Interviewer: The target is a DUF305 domain-containing protein from Streptomyces asiaticus: MAKEVYRHDRIHACPASAAAPPSRADVSFAQTMIPHHEQALEMAGLADERASNARIKSLAGQIEKAQDPEIATLKSWLKGWGKPEKASSDEMPGMHHGASGKDAMGGMMSEEDMRKLKAAKGPAFDRAFASMMIDHHKGAISMAKDEKKNGRNAKAKKLADDVVKSQSTEVATLRTLLDQL

The starting design is a 68-residue minibinder: NAEREREIAELLRRIDEYAREFPEPEDRAHFAQLREMIAEGESLVRIPYRLRHRVREKRRRRAARRAQ

Co-folded model of the target and the binder:
Amino acid sequence: MAKEVYRHDRIHACPASAAAPPSRADVSFAQTMIPHHEQALEMAGLADERASNARIKSLAGQIEKAQDPEIATLKSWLKGWGKPEKASSDEMPGMHHGASGKDAMGGMMSEEDMRKLKAAKGPAFDRAFASMMIDHHKGAISMAKDEKKNGRNAKAKKLADDVVKSQSTEVATLRTLLDQL
Amino acid sequence: NAEREREIAELLRRIDEYAREFPEPEDRAHFAQLREMIAEGESLVRIPYRLRHRVREKRRRRAARRAQ
């Protein structure tokens, strides 16, 4: 069925080119960063009613404001590229969610971590939020550095550069706050 | 699943409540957009954020006008 009609080693004299596809790294970056950012938005949204430290509340709001538009941007790129928001098992038969968000999207909070954060209030929330968000941001920085190195799409690489810069600054702020809590 | 359906129902009720508080056409258009995002399967994390942000902005502007 597929062997005689379409082969990777076959030379095609195709006269027209469609829009150039993104690299695998660009697609992977967008697919992994979306759920990573969505979890950061969820974590930061908890601070409104739970945080007691004013600087924790302020930083959480800044995180929300920065990450919501980035989610929209990443989703728009995947749509424009004709790629799903997540690589499905249908695209990789026999592949499980065994490379779950934790390994594939380093720094993700587990369901248990999120339950503990949701249950915390006051100074306990402030400390847990700062500690968890540091680890979460380090994961985003790592994924963004991989996109800068291996990506081809100029806009995706620019966003990755912005993520490295802004989230590294936020990690430094979170560490300072955590030391004072 | 049932938990997701409950979250959707609660978000829609909140949107209805705020649409009554802010009936101006631009606010109703924004709330209609949030309903469309829900119908299209958008993550339920972003919608509460966008709703909260809009409502706080509108209330802040209203309070500032009353202080004049």

How does it sit?

Designer: Mostly along its third helix. Binder V45, R46 and Y49 gather around target L41. Binder R46 and R50 form salt bridges with target D68, R52 with target E64, and R56 with target D48. In the preceding loop, binder S43 rests on target E38, while binder E42 pairs with target K75 but lies near the like-charged E38. All structures and binding outcomes here are computed predictions, not lab measurements.

Interviewer: Would R50->H + R66->Q be a step backward for this binder?

Designer: Yes, predicted binding worsens. Binder R50 gives up its salt bridge to target D68, while R66 has no steady contact to lose. The variant cannot be placed reliably, so the cause stays uncertain.

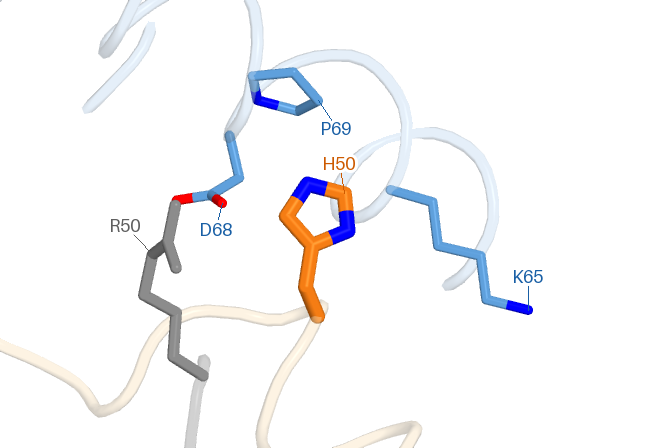
R50->H overlaid on the earlier pose near target K65, D68 and P69, with the old side chain gray, the new one orange and target residues blue. Only one of the repeated predictions is pictured each time, with dashes for its possible hydrogen bonds; the text goes by what most predictions agree on, which may be fewer bonds.

Interviewer: Does E42->I + R46->E bring stronger binding than the parent sequence, our best so far?

Designer: No, modelled binding weakens, and no clear pose emerges. The mutations remove salt bridges to target K75 and D68. Glutamate at binder position 46 would also face that aspartate, so repulsion may contribute.

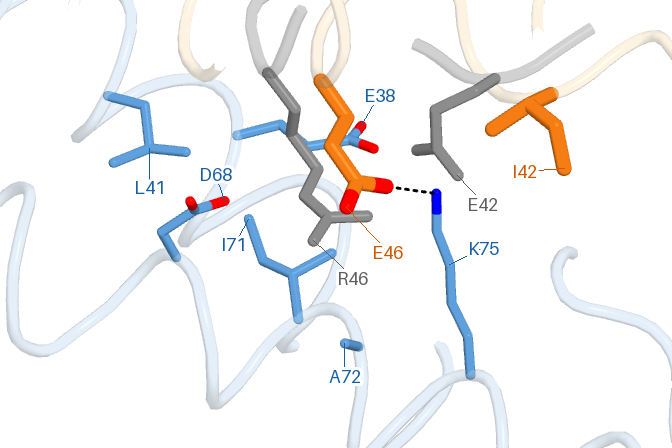
E42->I + R46->E with target E38, L41, D68, I71, A72 and K75.

Interviewer: If R56->H were made, would binding suffer?

Designer: No, it is expected to hold steady. A hydrogen bond replaces the salt bridge to target D48. Binder R52 also settles against D48, and binder S43 and V45 gain contacts with target E38, perhaps compensating. The parent sequence keeps R56.

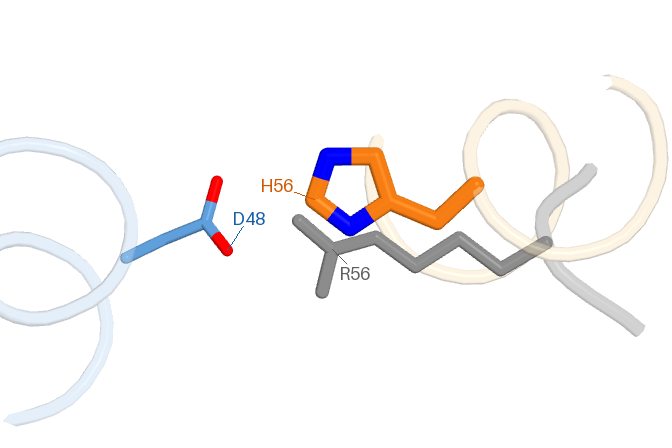
R56->H beside target D48.

Interviewer: Does the E5->R + I47->V variant outperform the parent sequence?

Designer: Yes, it does in the prediction, and both mutations carry forward. Neither binder position, 5 in the first helix or 47 in the third, touches the target steadily before or after, so contacts don't explain the gain.

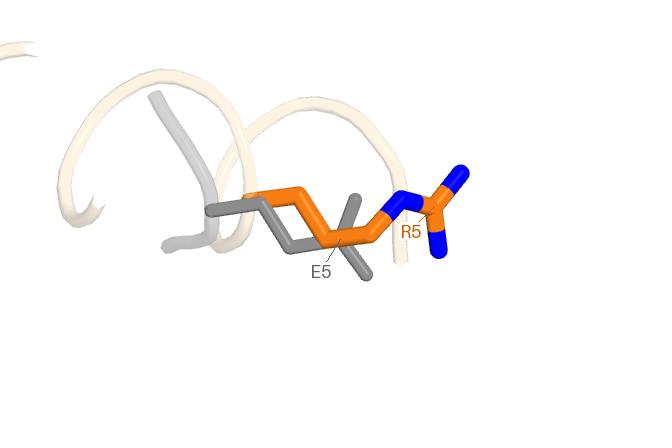
E5->R, with no target residue close enough to draw.

Interviewer: Would V45->I + R46->Y be a step backward?

Designer: Yes, a large one in predicted binding. In the parent sequence, V45 lies against target L41 and E42, while R46 lies along target L41 and I71 and holds D68 by both side chain and backbone. Tyrosine cannot keep that salt bridge, and isoleucine adds bulk, but without a dependable pose either could be responsible.

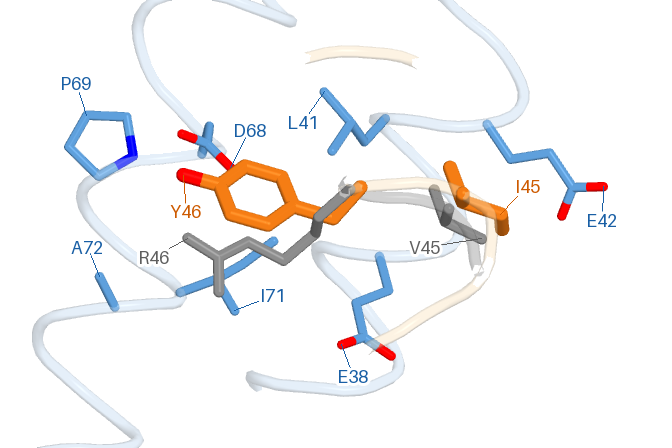
V45->I + R46->Y overlaid on the earlier pose, near target residues including L41, E42, D68 and I71.

Interviewer: Does S43->E + Y49->F strengthen binding?

Designer: No, computed binding weakens, and the placement becomes uncertain. Binder S43 grazes target E38, so a glutamate there may be repelled. Binder Y49, lying against target L41, E64 and D68, loses only its hydroxyl, though this pair cannot separate the two effects.

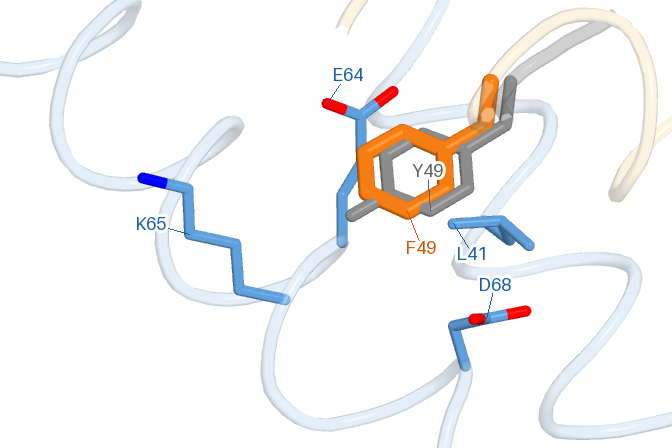
Y49->F with target L41, E64, K65 and D68.

Interviewer: With E42->K + S43->E, would binding suffer?

Designer: Yes, it is predicted to suffer badly. Lysine puts a positive charge where binder E42 pairs with target K75, and position 43 again brings an acid toward target E38. Two charge clashes are plausible, though there is no trustworthy pose to confirm them.

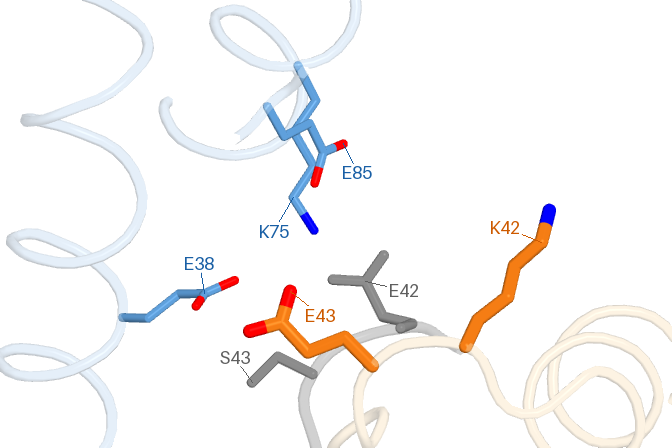
E42->K + S43->E overlaid on the earlier pose, with target E38, K75 and E85.

Interviewer: Does R56->F outperform the parent sequence?

Designer: No, it underperforms in the prediction and finds no convincing placement. Arginine and histidine both offer target D48 a polar partner. Phenylalanine cannot, which suggests that this position needs a charge or a hydrogen bond.

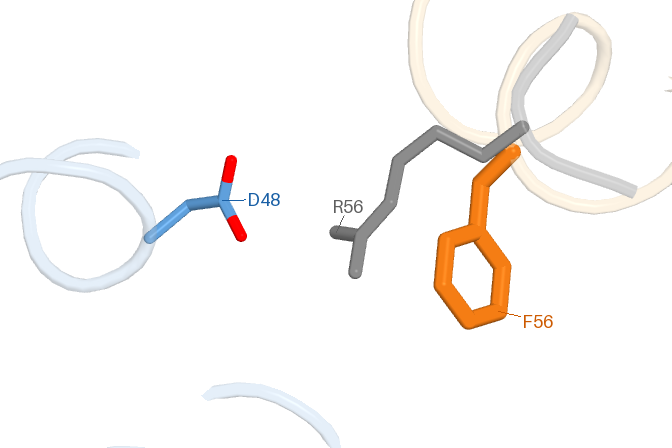
R56->F beside target D48.

Interviewer: Would V45->P set the binder back?

Designer: No, it is a predicted step forward, and it joins the parent sequence. Proline keeps valine's contacts with target L41 and E42 and adds E38. Binder S43 now hydrogen-bonds to E38, and binder E42 no longer sits close to that acid. Proline often suits the start of a helix, so it may also steady this one.

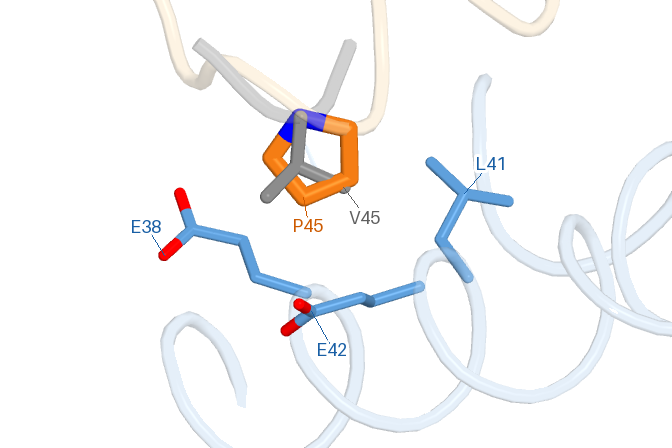
V45->P with target E38, L41 and E42.

Interviewer: Does P48->S bring stronger binding?

Designer: Yes, stronger binding is predicted, and serine stays. Neither residue has a steady target contact. Elsewhere, binder S43 loses its hydrogen bond and binder E42 again approaches target E38, so contacts don't account for the gain. Removing a proline from within the third helix may make it more regular.

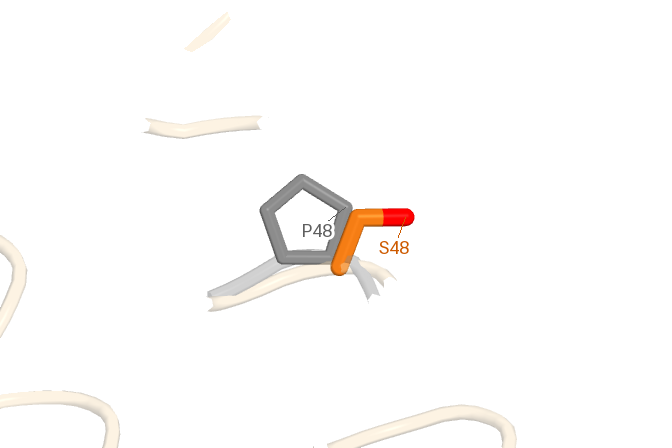
P48->S, with no target residue near enough to show.

Interviewer: If E42->S + R46->K were made, would binding suffer?

Designer: Yes, modelled binding falls sharply, leaving the pose unresolved. Serine forfeits the salt bridge to target K75. Lysine keeps the positive charge but may not reproduce arginine's hold on both the side chain and backbone of target D68. Either loss could dominate.

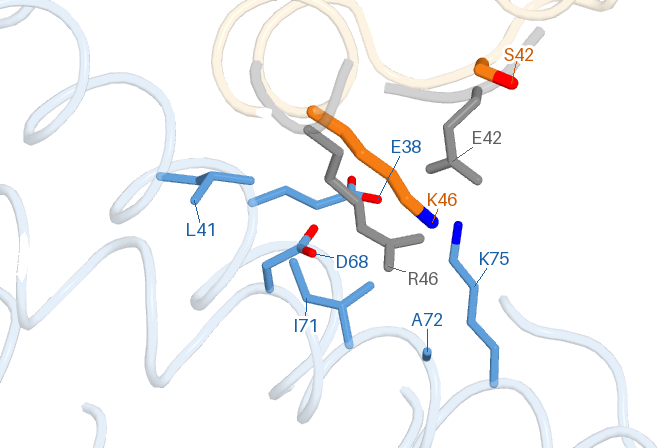
E42->S + R46->K with target E38, L41, D68, I71, A72 and K75.

Interviewer: Does R14->F + R50->W do better than the parent sequence?

Designer: No, it is predicted to do worse. Binder position 14 only brushes target E49 either way. Tryptophan at 50 lies against target D68 and hydrogen-bonds to it, replacing the salt bridge. A bulky ring may suit that spot poorly, but the contacts don't settle it.

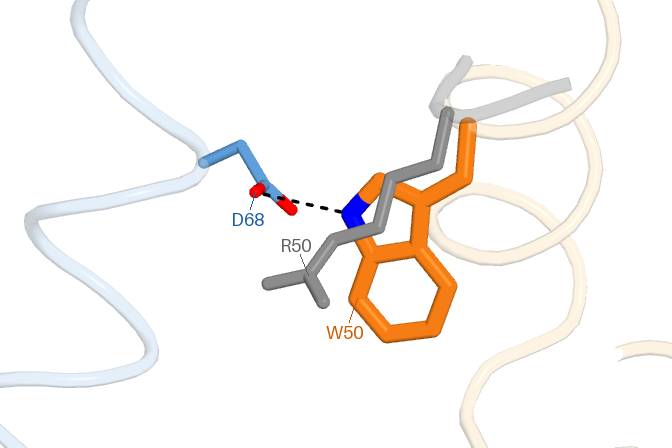
R50->W beside target D68.

Interviewer: Would E7->W + Y49->F be a step backward?

Designer: No, a step forward in computed binding, and both are kept. In the binder's first helix, E7 hardly reaches target K118, whereas W7 rests on target E42. Binder R14 also gains a salt bridge with target E49. F49 retains tyrosine's contacts with target E64, K65 and D68, so the hydroxyl looks dispensable. The first-helix contacts may explain the gain, though tryptophan isn't tested alone.

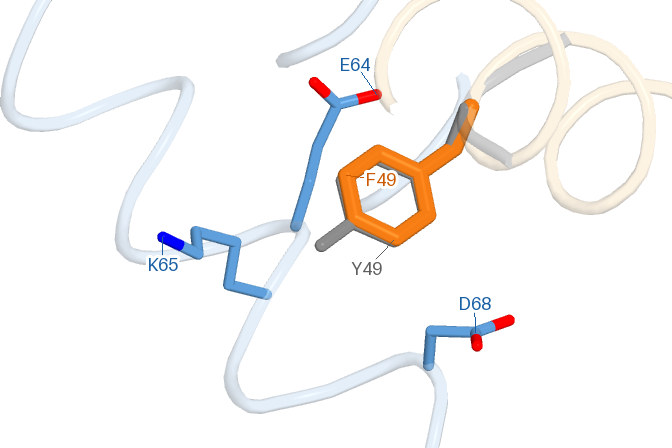
Y49->F with target E64, K65 and D68.

Interviewer: Does E42->I + R52->S give stronger binding?

Designer: No, predicted binding is far weaker, with no reliable arrangement. Isoleucine cannot pair with target K75, and serine is probably too short to replace binder R52, which bridges to target E64 and leans on D48. Losing anchors in both loop and helix may explain the size of the drop.

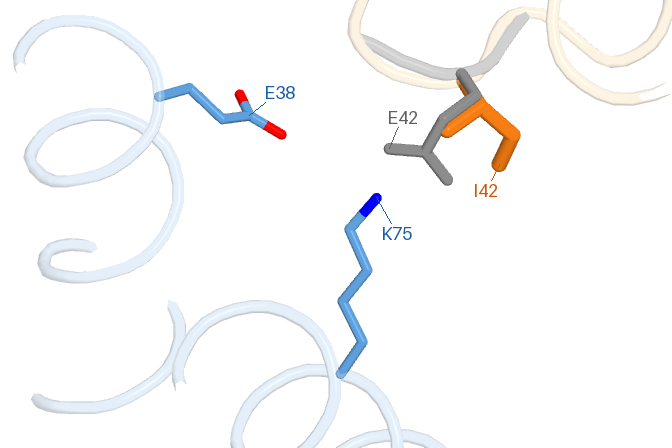
E42->I overlaid on the earlier pose, with target E38 and K75.

Interviewer: Would binding suffer with H53->Q + R54->H?

Designer: No, it is expected to hold steady, and the parent sequence stays unchanged. Binder position 53 loses only a glancing contact with target K65, and 54 has no steady partner either way, so little seems to be at stake.

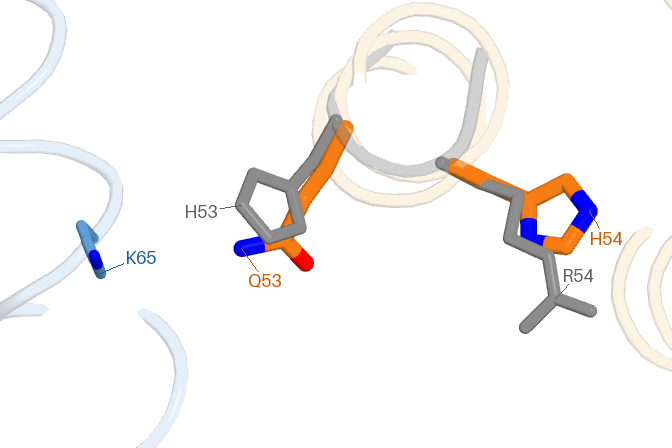
H53->Q + R54->H with target K65.

Interviewer: Does S43->A + R50->Q outperform the parent sequence?

Designer: Yes, it is predicted to, and both mutations are adopted. Alanine sits against target E38 as serine does, and glutamine trades the salt bridge with target D68 for a hydrogen bond. Binder position 50 apparently needs no charge, perhaps because R46 already supplies one. The contacts don't reveal which mutation helps.

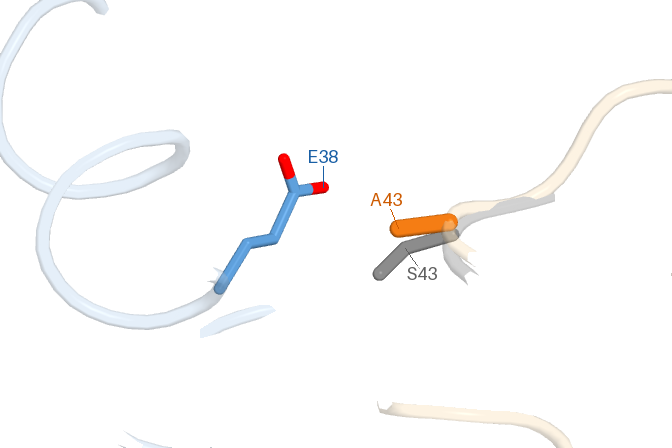
S43->A beside target E38.

Interviewer: Which design comes out best overall?

Designer: That last variant, with a confidently modelled interface and far better predicted binding than the start: NAERRRWIAELLRRIDEYAREFPEPEDRAHFAQLREMIAEGEALPRVSFQLRHRVREKRRRRAARRAQ

It carries E5->R + E7->W + S43->A + V45->P + I47->V + P48->S + Y49->F + R50->Q.

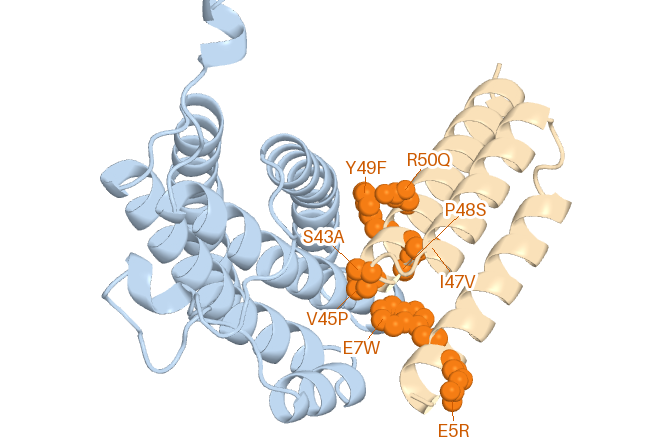
The final complex, with the target pale blue, the binder pale orange and side chains that differ from the start as orange spheres.

Interviewer: What does this target want from a binder?

Designer: The predictions favor a helix that meets the target's acids with positive or polar side chains: binder R46 and Q50 at target D68, R52 at target E64, and arginine or histidine at 56 for target D48. They also favor keeping binder E42 opposite target K75. Every variant replacing binder E42 or R46 fares worse, although each carries a second mutation.

For packing, they favor proline at binder position 45 against target L41 and E42, an aromatic ring at 49 along target E64, K65 and D68, and a small residue at 43 beside target E38. Serine is preferred to proline at 48. The binder's first helix adds W7 on target E42, with salt bridges from R14 to target E49 and from E3 to target K118.

They argue against phenylalanine at binder position 56 and, more tentatively because the mutations come in pairs, against an acid at 43, histidine or tryptophan at 50, serine at 52, and even lysine in place of R46.